# Nanobody substitutions against a Collinsella plasmid stabilization protein

The starting design is a 113-residue nanobody that rests against helices of a plasmid stabilization protein from Collinsella sp. An2. All structures and binding effects here come from computation, not experiment.

Target sequence, possibly a single domain: MPCVWKRRVPSCIAPLQLRKPILRRAVSCLPGMPSVRRASVMAANVYLTQTALRERDHILSYLAESVGNVSAAASVLDDLDRLIEVLEAFPLSYRVSEDEALAARELRVAPCGRYLVLYRVIGDDVYLEHMFHGSQDYARLV

Starting nanobody: DVQLVESGGGLVQPGGSLRLSCAASESILRMSVMAWYRQGPGEQRELVAVILSPGILRYADSVKGRFTISRDNAKNMVYLLMSNLRPEDTAVYYCNRYKKGPWGQGTQVTVSS

Co-folded model of the target and the binder:
């Protein structure tokens, strides 16, 4: 099983939270017989790009300020937190987009309540790049 | 398991100021909607302020313009700066995730001449 090179990292990345000094776990390239118990040590780091952060905050401001519904805004953050937990454990949980332009960029589409998150996996890391309402024609917006 | 500890309360004269602090035991603050609540004598706990992100804040009408909520995710802290305090602000103040429990012990604020 080959080890993959990390080829690209988006240039505008903010840490999702306070980062502890990372003792990176050694990731061994093992031939084909994974142990069931080893899956839990392969957690990914999840980052939001500056674009994703701006799009998230636009949604929150609309819900909390324009609509006046703090509970709806809080639910968006709860849904995003749950998605991040899934992606930390299982980065490949959602398929690459069926849209040809997004697929060429290896963007995956994850549901997040009534919203969608576009993300990419680069090496051991997950980059959340966009967040849109599920009714938007998001392929034309990226 | 997250623990939230409130501090910074005390006795203050009307018109005075206090800054309340809320320390979280871990970094759940990054995505959590944080809020301050208060409970006066014989009253139900009421929402005072909510912070979703640094620029997205909400306040109860009774404290708008006098109180400021903020957060410092690097320190896992949430703050409530209270200015121009009034006797009706006397309460135990609690910090928590918005619409979540359980509750800590809170911090007592007493505004009295």

Residues are numbered sequentially along each chain, without an antibody numbering scheme. In the binder's CDR1, R30 touches target L16 and forms a salt bridge with E88, M31 lies against target L80 and D81, and V33 meets target A74 and L77. In CDR2, L52 touches target A73, I56 covers target D57, L60 and S61, and R58 reaches target A64, E65 and V70. In CDR3, Y98 lies across target V70, S71 and A74, and both Y98 and K99 hydrogen-bond to that serine.

Each variant modifies the current lead, initially this design, and is compared with it.

## I56F

Q: What does I56F do in CDR2?

A: It causes a large predicted loss. Isoleucine fits against target D57, L60 and S61, whereas the variant cannot be placed reliably. A rigid aromatic ring may be too bulky so close to the helix.

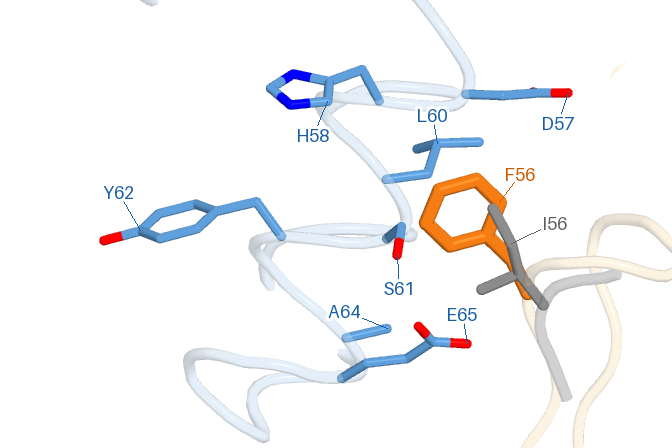
I56F overlaid on the earlier pose near target D57, L60 and S61, with the old side chain gray, the new one orange and target residues blue. Here and below, any dashes link polar atoms that lie close in one sampled model; the text follows the consensus of the predictions, so the two can differ.

## R30I/R58F/K100L

Q: How does R30I/R58F/K100L fare?

A: Predicted affinity decreases, and the binding position becomes uncertain. Hydrophobic side chains cannot reproduce R30's salt bridge to target E88 or R58's hydrogen bond to the target A64 backbone. K100 only grazes target D78. Removing these positive charges beside acidic residues may hurt, but the effects cannot be separated.

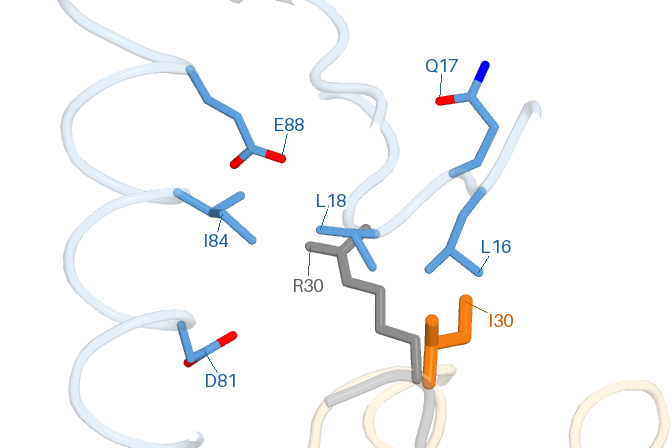
R30I near target L16, I84 and E88.

## R30L/S53D/R58M

Q: What follows from R30L/S53D/R58M?

A: The result is a predicted loss, with no dependable model of the complex. The same binder arginines are removed, and an aspartate replaces a serine that brushes target R56 and D57. Repulsion from D57 is one possible contributor.

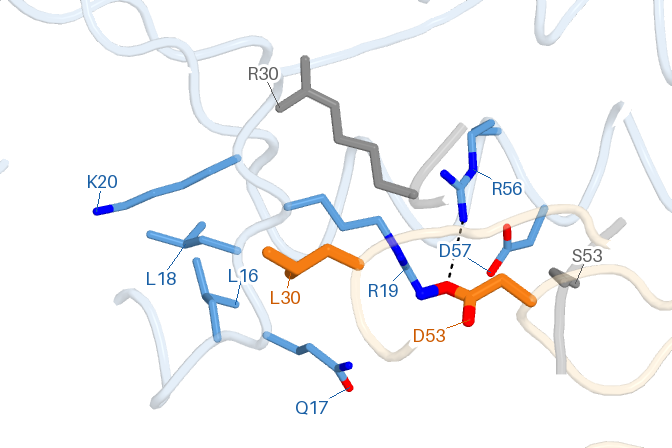
R30L and S53D with target L16, R56 and D57.

## G55R/I56V

Q: How does G55R/I56V change CDR2?

A: It brings a large predicted gain and becomes the current lead. Valine keeps isoleucine's contacts with target D57, L60 and S61, and binder S53 gains a hydrogen bond to D57. Position 55 trades a glancing contact with target E65 for one with D57. A smaller residue at 56 may let the loop settle closer, although arginine's charge could also help.

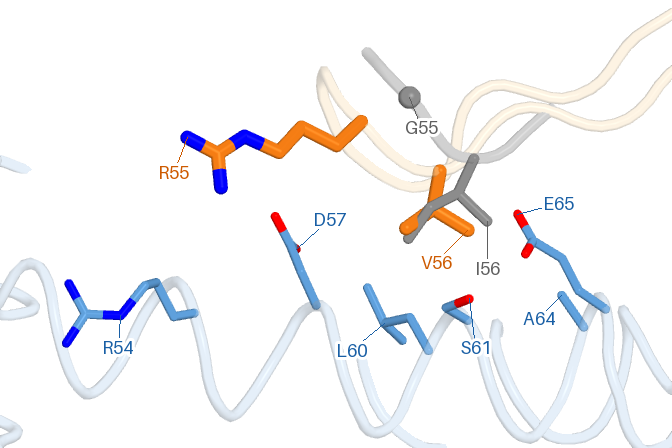
I56V and G55R beside target D57, L60, S61 and E65.

## L29S/M31R/S53T

Q: What happens with L29S/M31R/S53T?

A: Predicted affinity increases, and all three substitutions carry forward. M31 lies against target L80, D81 and I84, while R31 forms salt bridges with D81 and E85. T53 keeps the hydrogen bond to target D57 and packs against R56, D57 and L77. Position 29 has no stable contact either way.

The binder shifts: its L52 gains target A74, its R30 loses target E88, and its V56 loses target S61. The new charge pairing and packing plausibly outweigh these losses.

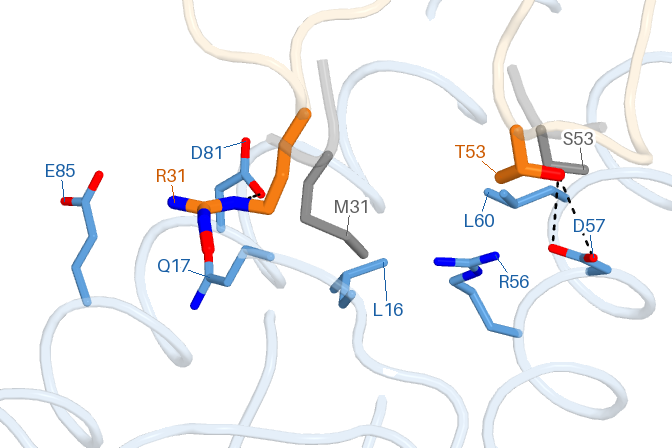
M31R and S53T among target R56, D57, D81 and E85.

## R31L/L52P/T53Q

Q: What is the effect of R31L/L52P/T53Q?

A: A large predicted loss follows, and the model finds no convincing placement. Leucine cannot pair with target D81 or E85, proline may distort the loop over target A73, A74 and L77, and glutamine may overfill threonine's space by target D57. Any of these could contribute.

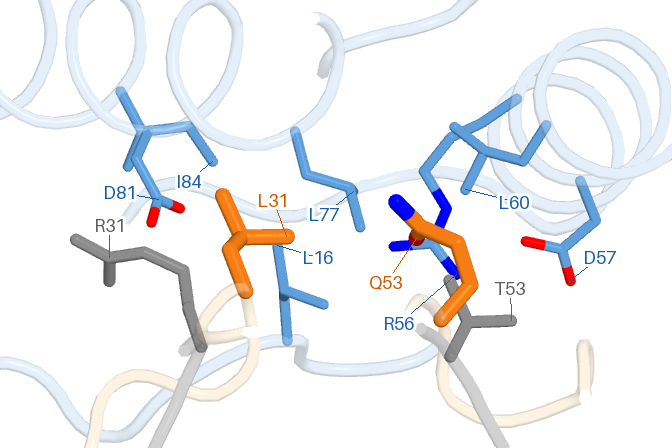
R31L and T53Q overlaid on the earlier pose near target D57, L77 and D81.

## L52Q

Q: What about L52Q alone?

A: Predicted affinity decreases sharply, leaving the pose unresolved. Leucine covers a nonpolar patch formed by target A73, A74 and L77. Glutamine's amide would probably shed water there without finding hydrogen-bond partners.

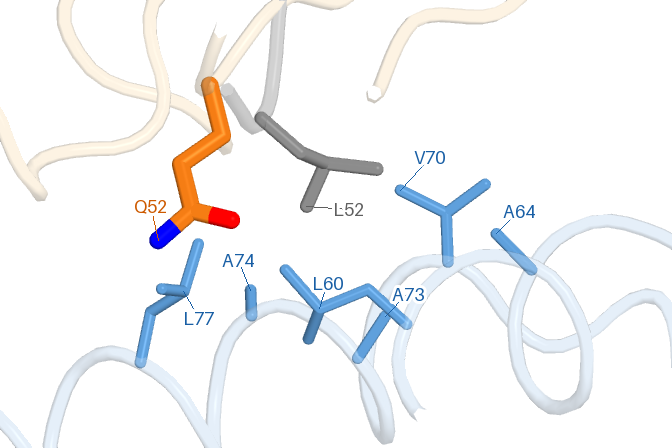
L52Q overlaid on the earlier pose near target A73, A74 and L77.

## Y98F

Q: How does Y98F affect CDR3?

A: Predicted affinity is essentially unchanged, so the lead keeps tyrosine. Phenylalanine still covers target V70, S71 and A74 but lacks the hydrogen bond to S71, and binder R31 loses target E85. The ring appears to matter more than its hydroxyl.

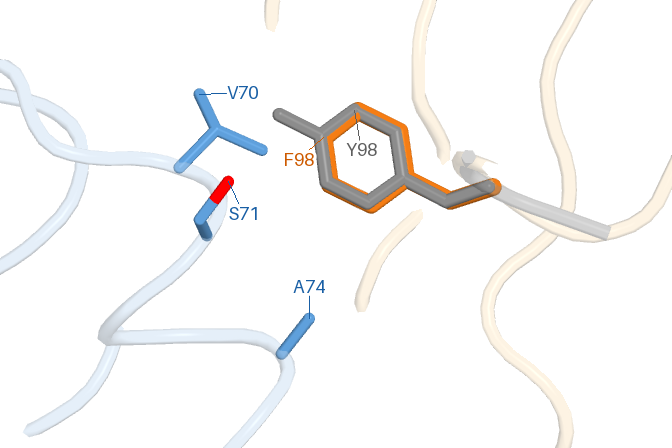
Y98F against target V70, S71 and A74.

## R31Y/R55M/V56Y

Q: Where does R31Y/R55M/V56Y take the design?

A: It produces a large predicted loss and no trustworthy pose. Tyrosine at 31 cannot form salt bridges with target D81 and E85, and methionine removes a charge near target D57. Tyrosine at 56 may crowd target D57 and L60, echoing I56F, though it is not tested alone.

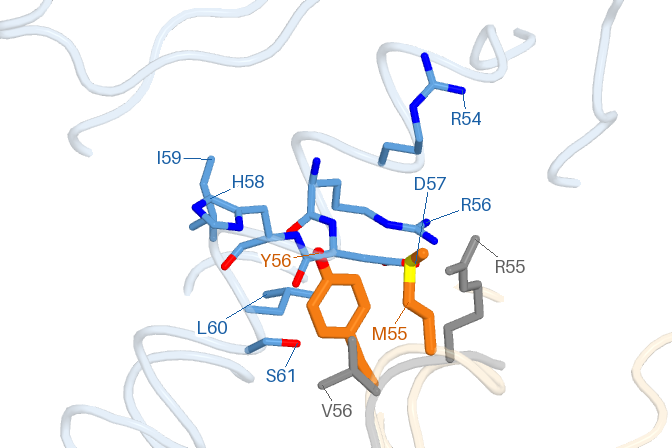
V56Y and R55M overlaid on the earlier pose near target D57, L60 and S61.

## V33M/L52M/R55Y

Q: How does V33M/L52M/R55Y compare?

A: Predicted affinity decreases steeply. M33 retains target A74 and L77, and Y55, like arginine, only skims target D57. M52, however, leaves target A73, A74 and L77 for A64. Binder R31, T53 and R58 also lose target E85, L77 and V70, respectively. Poorer coverage of the nonpolar patch is a likely cause, suggesting that shape matters alongside hydrophobicity.

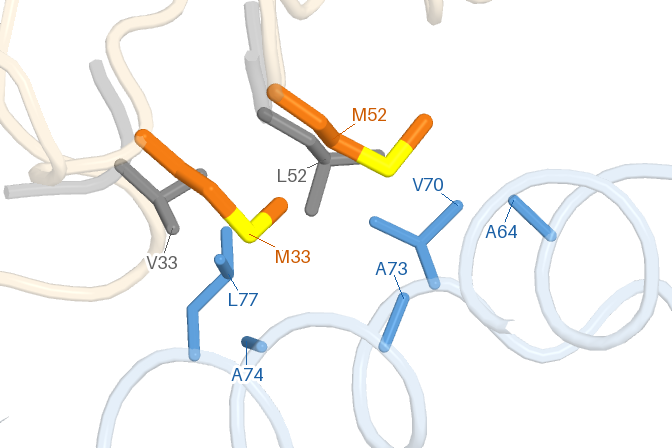
L52M and V33M with target A64, A73, A74 and L77.

## V56T/Y98L

Q: What comes of V56T/Y98L?

A: The predicted loss is large, and the binder's location is unclear. Threonine resembles valine in shape but brings a hydroxyl toward target L60. Leucine lacks the flat ring that spans target V70, S71 and A74. Either could weaken packing.

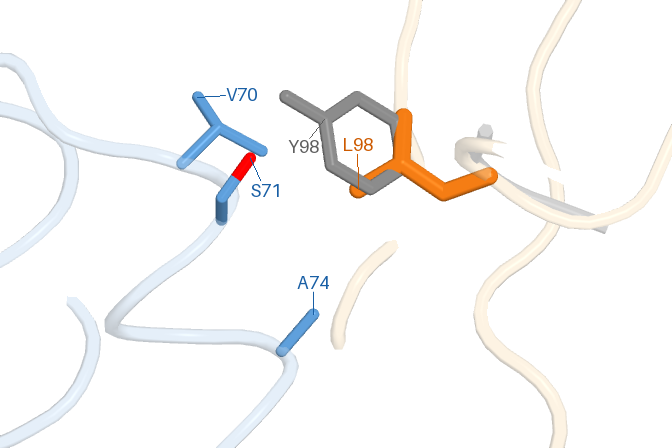
Y98L beside target V70, S71 and A74.

## R58P

Q: What does R58P do?

A: It yields a predicted gain and becomes the current lead. Proline keeps arginine's contacts with target A64 and V70 but drops E65. Binder V56 regains target S61, and Y98's hydrogen bond moves to the target S71 backbone. Binder R31 loses target E85, and V33 loses target A74. A compact, rigid residue may seat CDR2 better, which would fit the earlier losses in variants carrying the larger phenylalanine or methionine here.

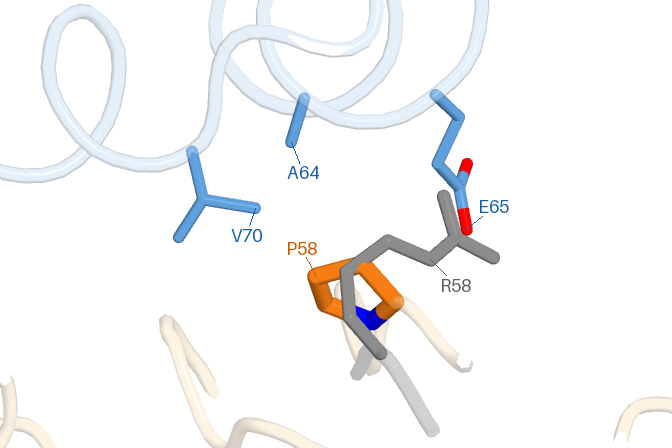
R58P next to target A64, E65 and V70.

## V33Y/V56L/P58R

Q: How does the interface respond to V33Y/V56L/P58R?

A: Predicted affinity decreases greatly, despite new contacts. Where V33 grazes target L77, Y33 packs against A74, L77 and D78 and hydrogen-bonds to D78, which also pairs with binder K100. R58 reaches target E65 and the A64 backbone.

But the binder moves. Its L56 swaps target D57 and S61 for A64 and E65, and its T53 loses target R56, D57 and L77. The additions apparently cannot compensate for displacing CDR2.

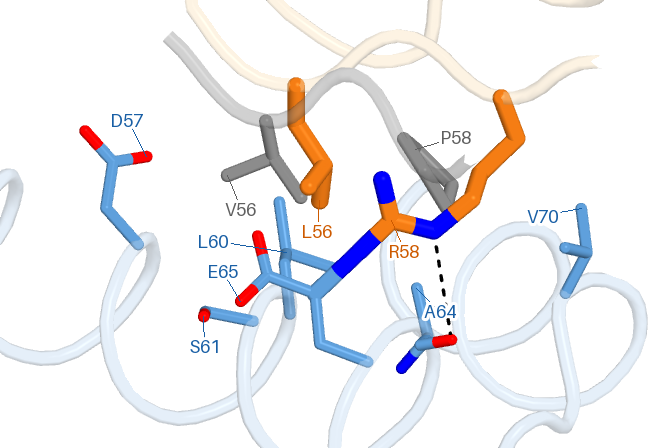
V56L and P58R along target L60, A64, E65 and V70.

## K99G

Q: What happens to binding with K99G?

A: There is a large predicted loss, with no well-defined complex. K99 hydrogen-bonds to target S71. Glycine removes the side chain and may also loosen CDR3, so that bond need not be the whole explanation.

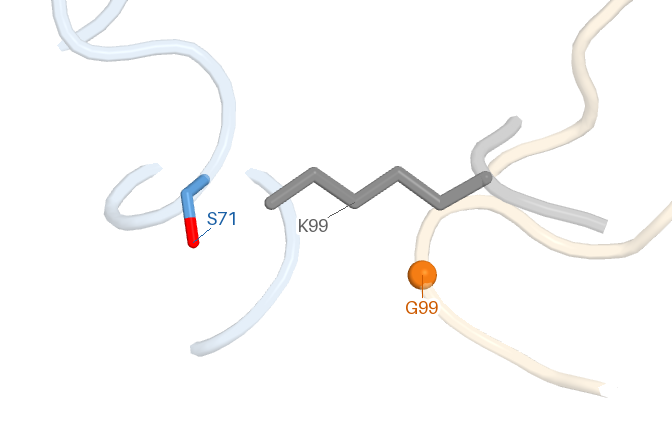
K99G near target S71.

## V56I

Q: How does V56I, restoring the starting residue, fare?

A: Predicted affinity decreases. Isoleucine touches the same target D57, L60 and S61, but the pose shifts, and binder T53 loses its hydrogen bond to D57 and its packing against target R56 and L77. One extra carbon seems enough to displace a neighbor, supporting a role for valine in the earlier G55R/I56V gain.

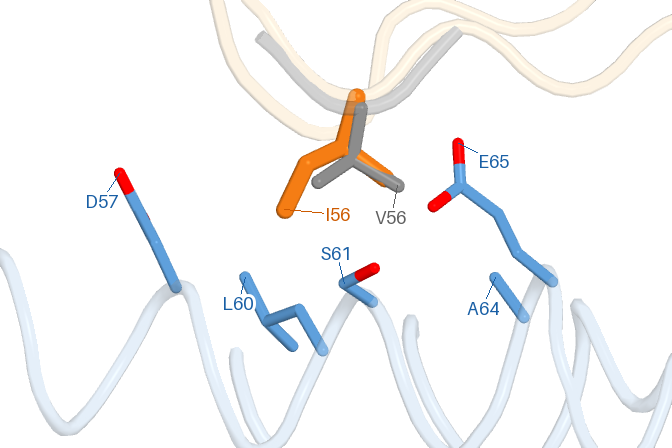
V56I near target D57, L60 and S61, with the old binder overlaid on the new pose.

## R31S

Q: What does R31S change in CDR1?

A: It gives a large predicted loss, and no pose is credible. Short, neutral serine cannot replace the salt bridge to target D81. Since the starting methionine also contacts D81, both reach and charge may matter.

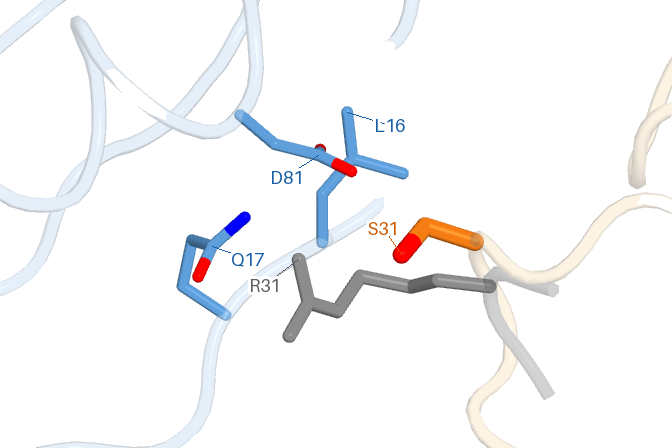
R31S overlaid on the earlier pose near target L16, Q17 and D81.

## R30S

Q: And R30S, one position away?

A: Predicted affinity holds steady, and the lead keeps arginine. Neither side chain makes a lasting target contact. Binder R30 has already lost its salt bridge to target E88, so serine presumably has little to disrupt.

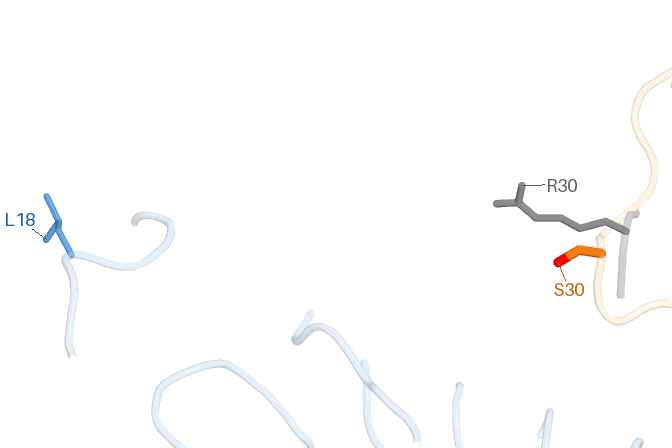
R30S near target L18.

## R31S/V33I/Y98R

Q: What results from R31S/V33I/Y98R?

A: Predicted affinity decreases heavily, and the binder cannot be positioned with confidence. Losing the salt bridge to target D81 could suffice, as R31S alone shows. The effects of extra bulk near target L77 and of replacing the ring over target V70, S71 and A74 remain unresolved.

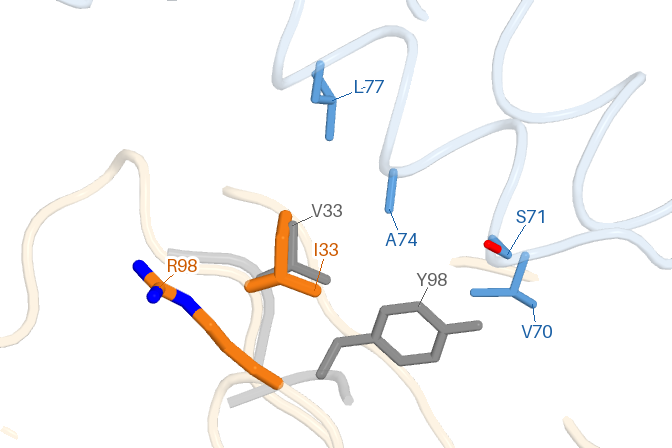
Y98R and V33I overlaid on the earlier pose near target V70, S71, A74 and L77.

## What this target wants from a binder

The best design carries L29S/M31R/S53T/G55R/I56V/R58P. Its interface is confidently modelled, with a large predicted gain over the start.

Final nanobody: DVQLVESGGGLVQPGGSLRLSCAASESISRRSVMAWYRQGPGEQRELVAVILTPRVLPYADSVKGRFTISRDNAKNMVYLLMSNLRPEDTAVYYCNRYKKGPWGQGTQVTVSS

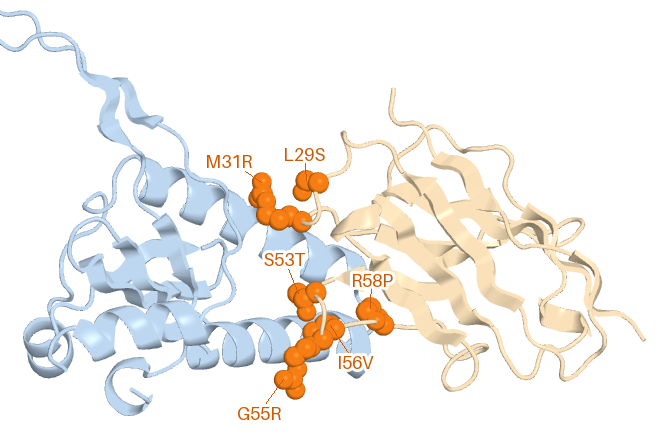
The whole final complex, with the target pale blue, the binder pale orange and side chains that differ from the start as orange spheres.

The predictions favor a close-fitting CDR2: leucine at 52 over target A73, A74 and L77, threonine at 53 hydrogen-bonded to target D57, valine at 56 against target D57, L60 and S61, and proline at 58 against target A64 and V70. Binder V50 also touches V70.

Around this core, they favor arginine at 31 paired with target D81, an aromatic ring at 98 across target V70, S71 and A74, and lysine at 99 bonded to S71. Position 30 and the hydroxyl of Y98 appear less important.

The predictions argue against a polar residue at 52, anything larger than valine at 56, and cutting back the side chains at 31 or 99. They also disfavor added contacts that come at the cost of pulling binder T53 away from the target.